# Shaping a minibinder against a LuxR-type protein

The surface this binder covers combines the target's N-terminal tail, an exposed strand and the helices on either side. The target is an HTH luxR-type domain-containing protein from an unclassified Novosphingobium, and the binder has 63 residues. All structures and binding outcomes here come from computation, not measurement.

Target sequence: MAWPRSGVIMIHDEAGTIPDLIEKMATDGEWYPIIAFCEEPSPRQIVQAVLDGAVDYVAWPISAEDLNDTLARAIDKSEGAGNTKLREVMARSRLDRLTKREREVLDGVASGLSNRLIGEKLSISPRTVEIHRANMLNKLGANHTSEAIRIAIEAALVN

Starting binder: MRRYILIFAFSERPSDEFLEGLAELLSDFNAYYDPDRGSFSADGARIILLDGFYVLVLEFEER

Each mutant is built from, and compared with, the best design so far, called the reference. The first reference is the starting binder, which has no reliably predicted position on the target. Residues belong to the binder unless marked as the target's.

## 1. F8→H

Given F8→H, the model expects diminished binding. The change puts a more polar ring in the binder's first strand. Neither version docks convincingly, so there are no contacts to explain the loss, and F8 stays.

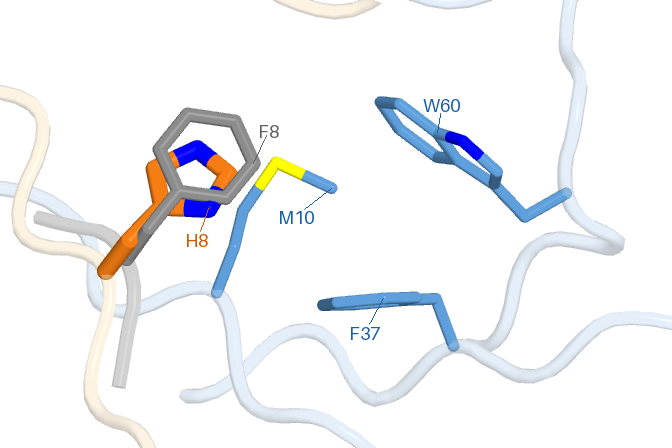
F8→H near target M10, F37 and W60, with the old side chain in gray, the new one in orange and target residues in blue. Each close-up shows one of several predicted models, with close polar atoms joined by dashes; a bond that most other predictions lack is treated as absent in the text.

## 2. F8→Y, F10→Q, F18→L and L25→F

Together, F8→Y, F10→Q, F18→L and L25→F appear to impair binding in the model. The first two add polarity to the first strand, and the others alter hydrophobic bulk in the helix. With the complex still poorly defined, no single change can be blamed. All are dropped.

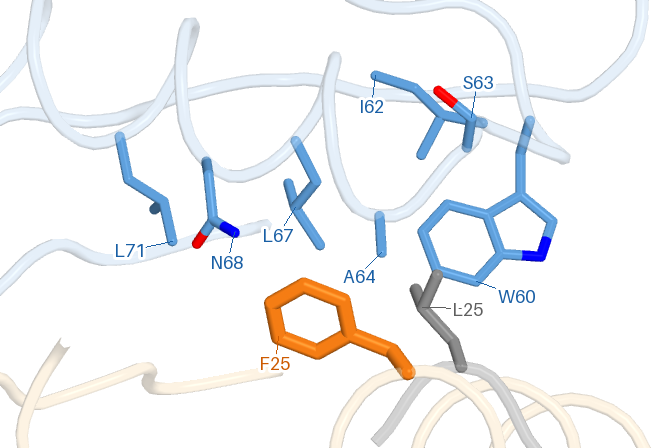
L25→F with target W60, I62, A64, L67 and their neighbors.

## 3. F8→I

Once F8→I is introduced, the predicted interaction weakens. Isoleucine is hydrophobic but lacks a flat ring. Since histidine also falls short, this position may need both properties, though there is still no dependable complex in which to check. The reference stands.

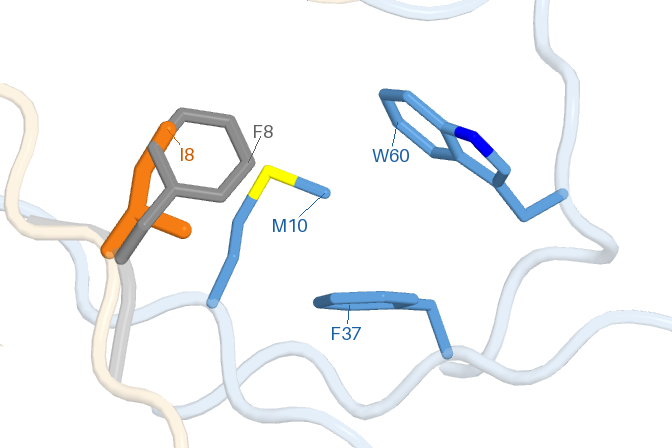
F8→I near target M10, F37 and W60.

## 4. L50→S

The predicted effect of L50→S is an improvement. The binder now settles into a definite position, with S50, in the second strand, hydrogen bonding to the backbone of target M1 and to target W3, which it also rests against. A small hydroxyl-bearing side chain may secure the target's tail in a way leucine cannot. This mutant becomes the reference.

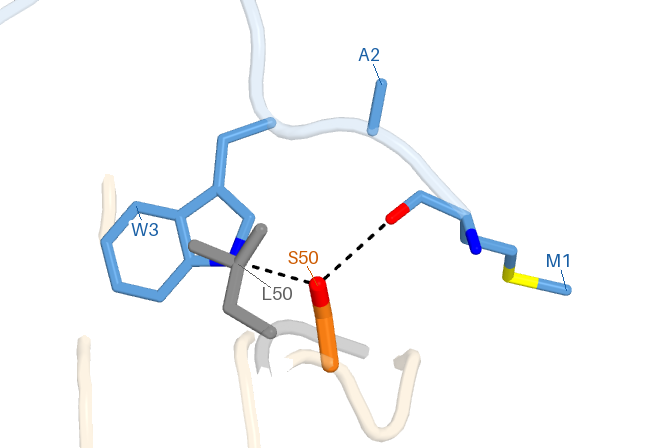
L50→S beside target M1, A2 and W3.

## 5. S50→P

The computed outcome for S50→P is a large loss. Serine's hydrogen bonds to target M1 and W3 give way to a complex the model can no longer place. Proline lacks both the hydroxyl and a backbone NH, so it may disrupt the strand as well as remove those bonds. S50 is kept.

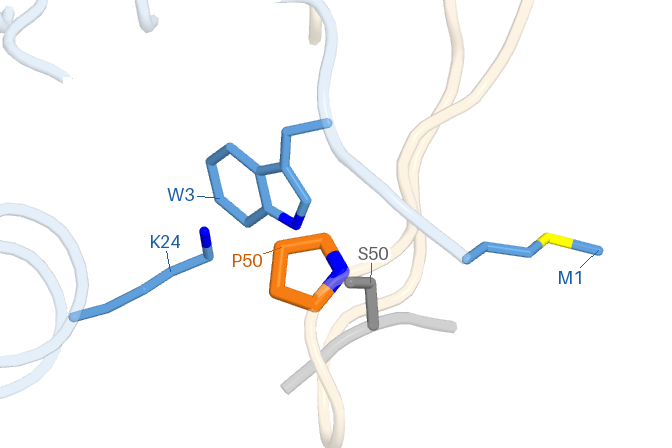
S50→P laid onto the earlier design's pose, with target M1, W3 and K24.

## 6. S11→A

The S11→A mutant is predicted to bind about equally well. S11, in the loop after the first strand, hydrogen bonds to target E14, and alanine reaches the same residue through its backbone. The hydroxyl therefore seems dispensable. The reference stays.

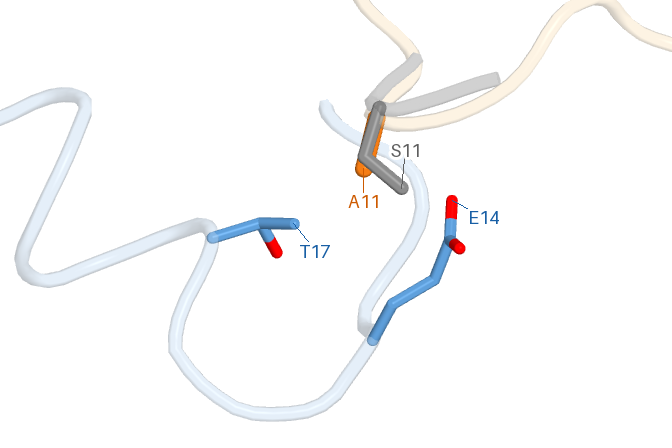
S11→A with target E14 and T17.

## 7. A9→V

Given A9→V, the model expects improved binding. A9, in the first strand, makes backbone hydrogen bonds with target M10 and H12, pairing strand to strand. Valine preserves them and adds contact with target W3, I9 and I11. Its branched side chain suits a strand and probably fills hydrophobic space that alanine leaves empty. V9 joins the reference.

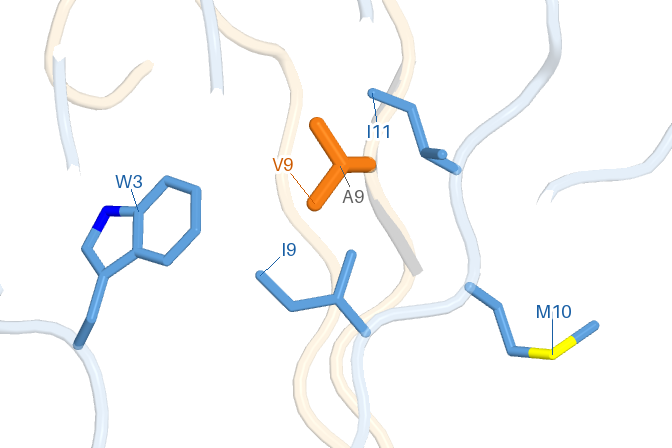
A9→V among target W3, I9, M10 and I11.

## 8. E12→R

In the model, E12→R leaves binding essentially unaffected. The loop residue E12 lies near target E14, a like charge. Arginine removes that pairing but only grazes E14, while I48 loses contact with target M1. Reversing a charge may achieve little when no salt bridge results. E12 is retained.

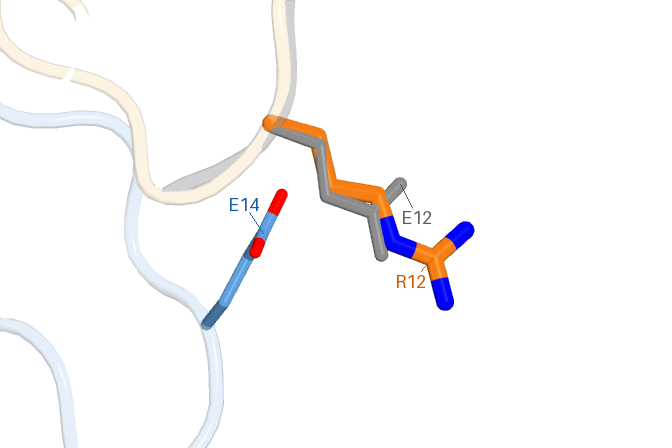
E12→R near target E14.

## 9. V9→T and F60→M

Once V9→T and F60→M are introduced, the predicted interaction weakens sharply. T9 keeps the backbone pairing but loses valine's contacts with target W3, I9 and I11. S50 also lets go of target W3, and I5 trades contact with target G7 for a backbone bond to target S6.

Position 60, in the third strand, has no consistent target contact either way. A hydroxyl in the hydrophobic space at position 9 is the likelier cause, but the changes are not tested separately. Neither is kept.

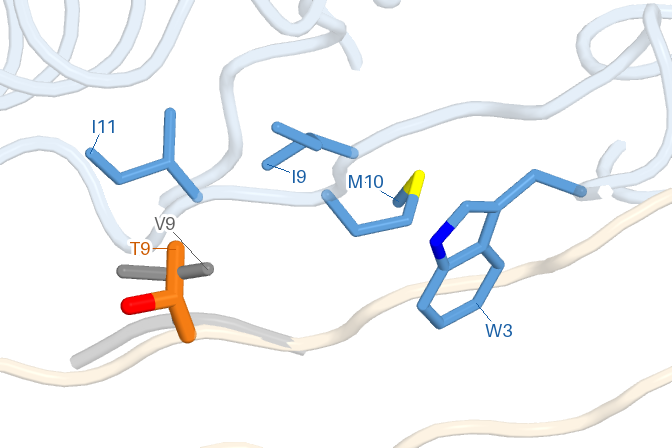
V9→T among target W3, I9, M10 and I11.

## 10. F53→H

The predicted effect of F53→H is a large reduction in binding. From the third strand, F53 nestles between target W3 and the helix carrying target T17, D20, L21 and K24. Histidine holds none of these contacts, and D51 also stops leaning on target K24. Even charged residues offer carbon surface, and the larger, nonpolar ring presumably covers it better. F53 stays.

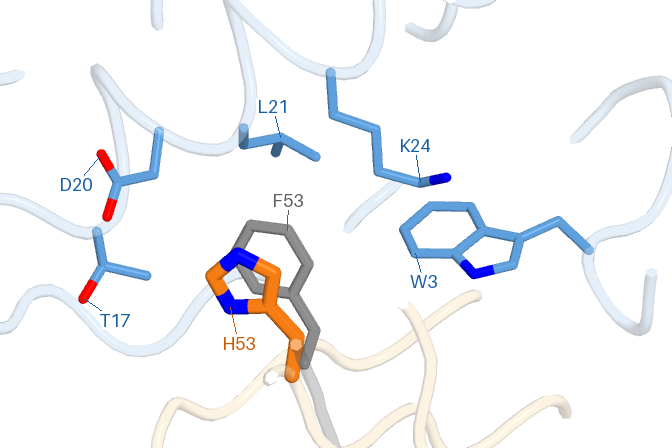
F53→H with target W3, T17, D20, L21 and K24.

## 11. I7→D

The computed outcome for I7→D is a loss. I7, in the first strand, touches target W3, P4, I9 and Y32. Aspartate keeps only P4, although the backbone bonds to target V8 and M10 survive. Strand pairing alone seems unable to make up for a short, charged side chain in hydrophobic surroundings. The change is discarded.

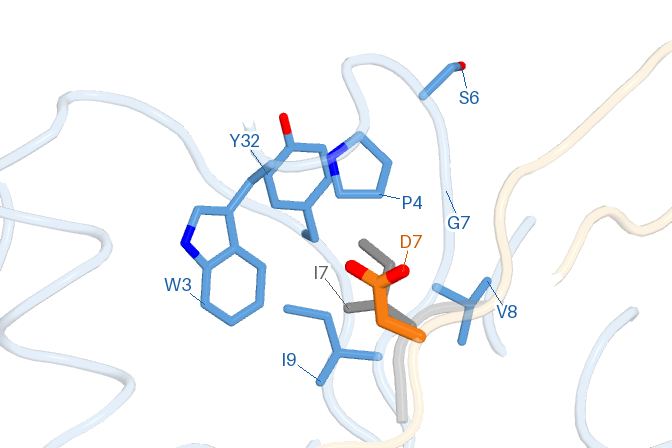
I7→D with target W3, P4, I9, Y32 and nearby residues.

## 12. I5→M

The I5→M mutant probably binds about as well as the reference, by the model's estimate. Methionine loses isoleucine's contact with target G7 but keeps target P4 and the backbone bond to target V8. This first-strand position appears tolerant of side-chain shape. The reference is unchanged.

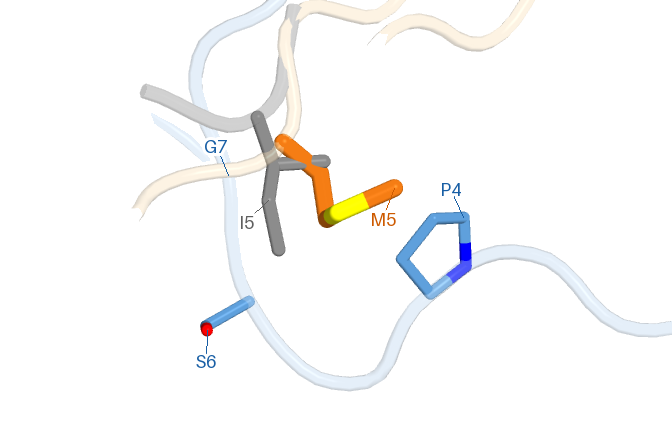
I5→M beside target P4, S6 and G7.

## 13. I48→Y and F60→I

Given I48→Y and F60→I, the model expects stronger binding. In the second strand, tyrosine lies against target M1 just as isoleucine does. I60 brushes target L71, where phenylalanine has no lasting contact. A broader surface for M1 or a better-formed binder sheet could help, but these small differences do not establish a cause. Both changes go forward.

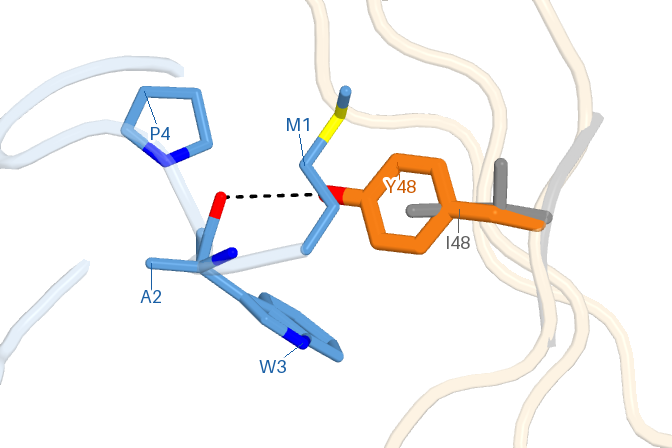
I48→Y beside target M1, A2, W3 and P4.

## 14. D43→E

Modeled binding appears unaffected by D43→E. The change lengthens an acidic loop residue without altering its charge, and neither version makes regular contact with the target. D43 stays.

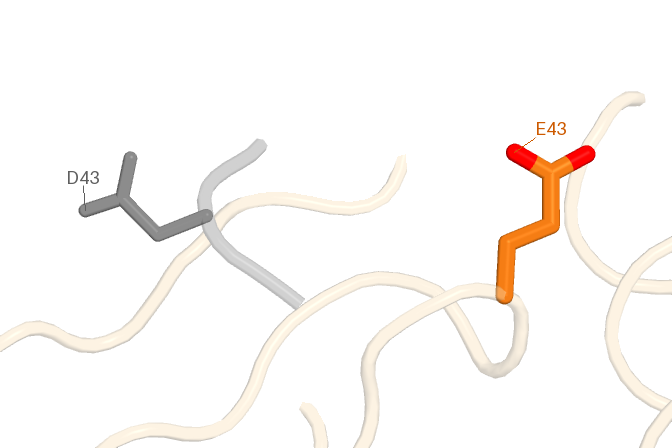
D43→E with the old binder laid onto the new pose and no target residue close enough to draw.

## 15. Y4→I, I5→T, V57→I and E62→V

Once Y4→I, I5→T, V57→I and E62→V are introduced, the predicted interaction strengthens. In the first strand, I4 keeps target I75 and exchanges target L71 for V8. T5, like methionine earlier, loses target G7 while keeping target P4 and the backbone bond. The unchanged L6 gains target V8 and M10.

In the third strand, I57 reaches target M1 as well as P4. V62 sits against target L71 and A72, whereas glutamate only skims target N68. Closer hydrophobic packing plausibly explains the gain, though no one change can take the credit. All four enter the reference.

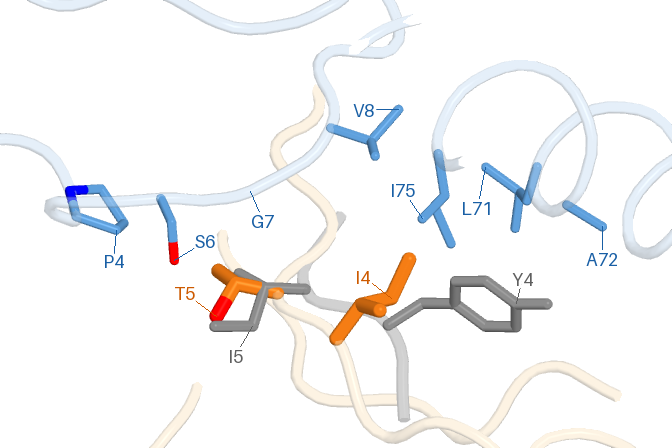
I5→T and Y4→I with target P4, V8, L71, I75 and their neighbors.

## 16. P35→E

The predicted effect of P35→E is an improvement. Neither residue at this loop position engages the target, and the only new contact is between S50 and target M1. Replacing proline may relax the loop, but the contacts do not explain the gain. E35 is carried forward.

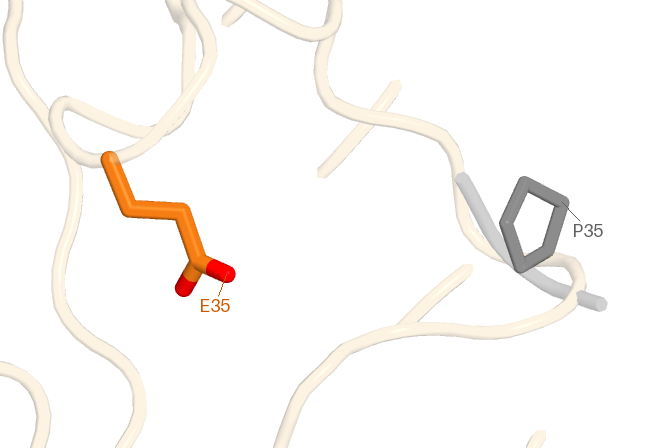
P35→E with the old binder laid onto the new pose and no target residue within drawing range.

## 17. L6→T

The computed outcome for L6→T is a large loss. L6, in the first strand, spans target V8 and M10, but threonine touches only M10. S50 also loses target M1. New contacts from I4 and I60 to target L71, and from S11 to target T17, do not compensate. Leucine's reach and nonpolar surface seem important here, and L6 remains.

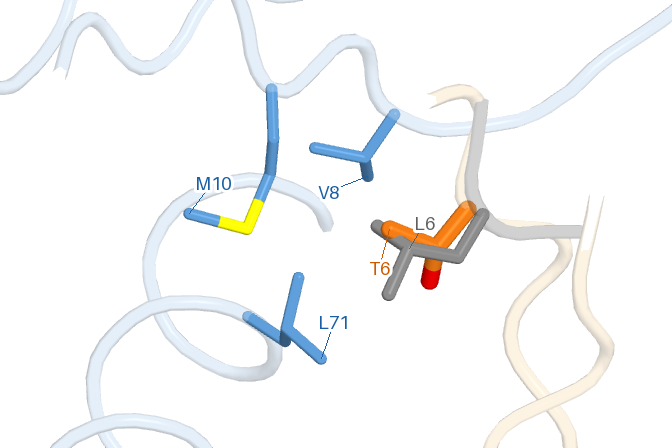
L6→T with target V8, M10 and L71.

## 18. S50→L

The S50→L mutant is predicted to bind worse. Leucine touches target M1 and W3 but cannot make serine's hydrogen bond to W3. D51 takes up a bond to W3 and F8 gains target W60, while F53 loses target K24 and I57 loses target M1. Serine thus outperforms leucine in two backgrounds, suggesting that a small polar group fits the tail better than hydrophobic bulk. S50 stays.

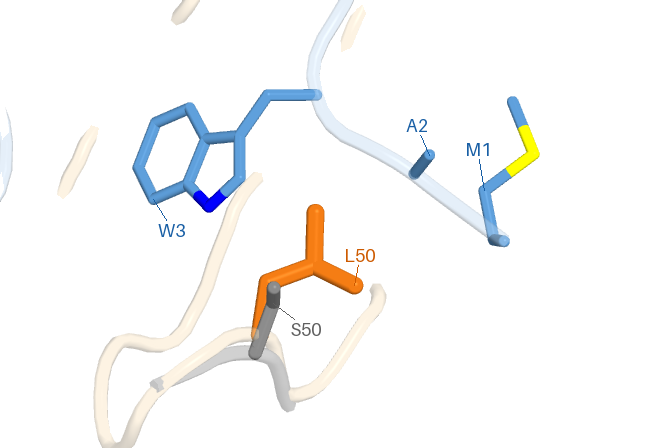
S50→L beside target M1, A2 and W3.

## What this target wants

The best design overall is mutant 16, which has a well-defined modeled interface and is predicted to bind far better than the start. It carries Y4→I, I5→T, A9→V, P35→E, I48→Y, L50→S, V57→I, F60→I and E62→V.

Final binder: MRRITLIFVFSERPSDEFLEGLAELLSDFNAYYDEDRGSFSADGARIYLSDGFYVLILEIEVR

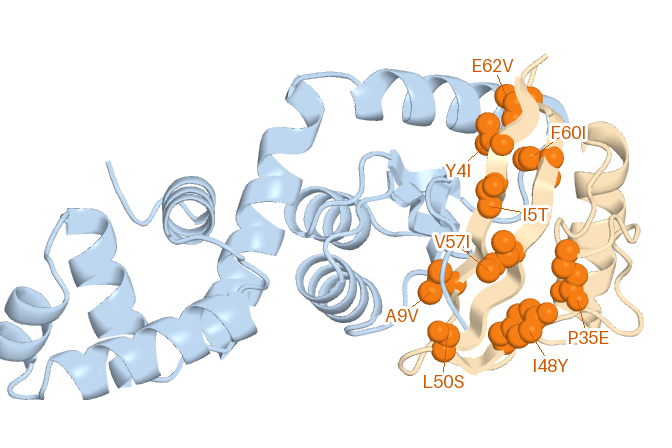
The whole final complex, with the target in pale blue, the binder in pale orange and side chains that differ from the start as orange spheres.

The predictions favor a binder strand that pairs with the target's backbone at V8, M10 and H12, with hydrophobic side chains on both faces. On one face, I7 and V9 meet target W3 and I9. On the other, L6 covers target V8 and M10, and F8 meets target M10 and F37.

Around the target's tail, they favor a small hydrogen-bonding residue at 50 and a nonpolar aromatic ring at 53, between target W3 and L21. Y48 and I57 cover target M1, while I4 and V62 reach target I75 and L71, though these four arrive only in combined changes. The binder's helix lays F18, L22, L25 and F29 across the region around target W60 and L67, and D51 forms a salt bridge with target K24. These contacts are not tested individually.

Positions 5, 11, 12 and 43 tolerate the changes tried, and glutamate is preferred to proline at 35 for unclear reasons. The predictions argue against polar replacements at 6, 7, 53 and probably 9, against giving up phenylalanine at 8, and against proline or leucine at 50.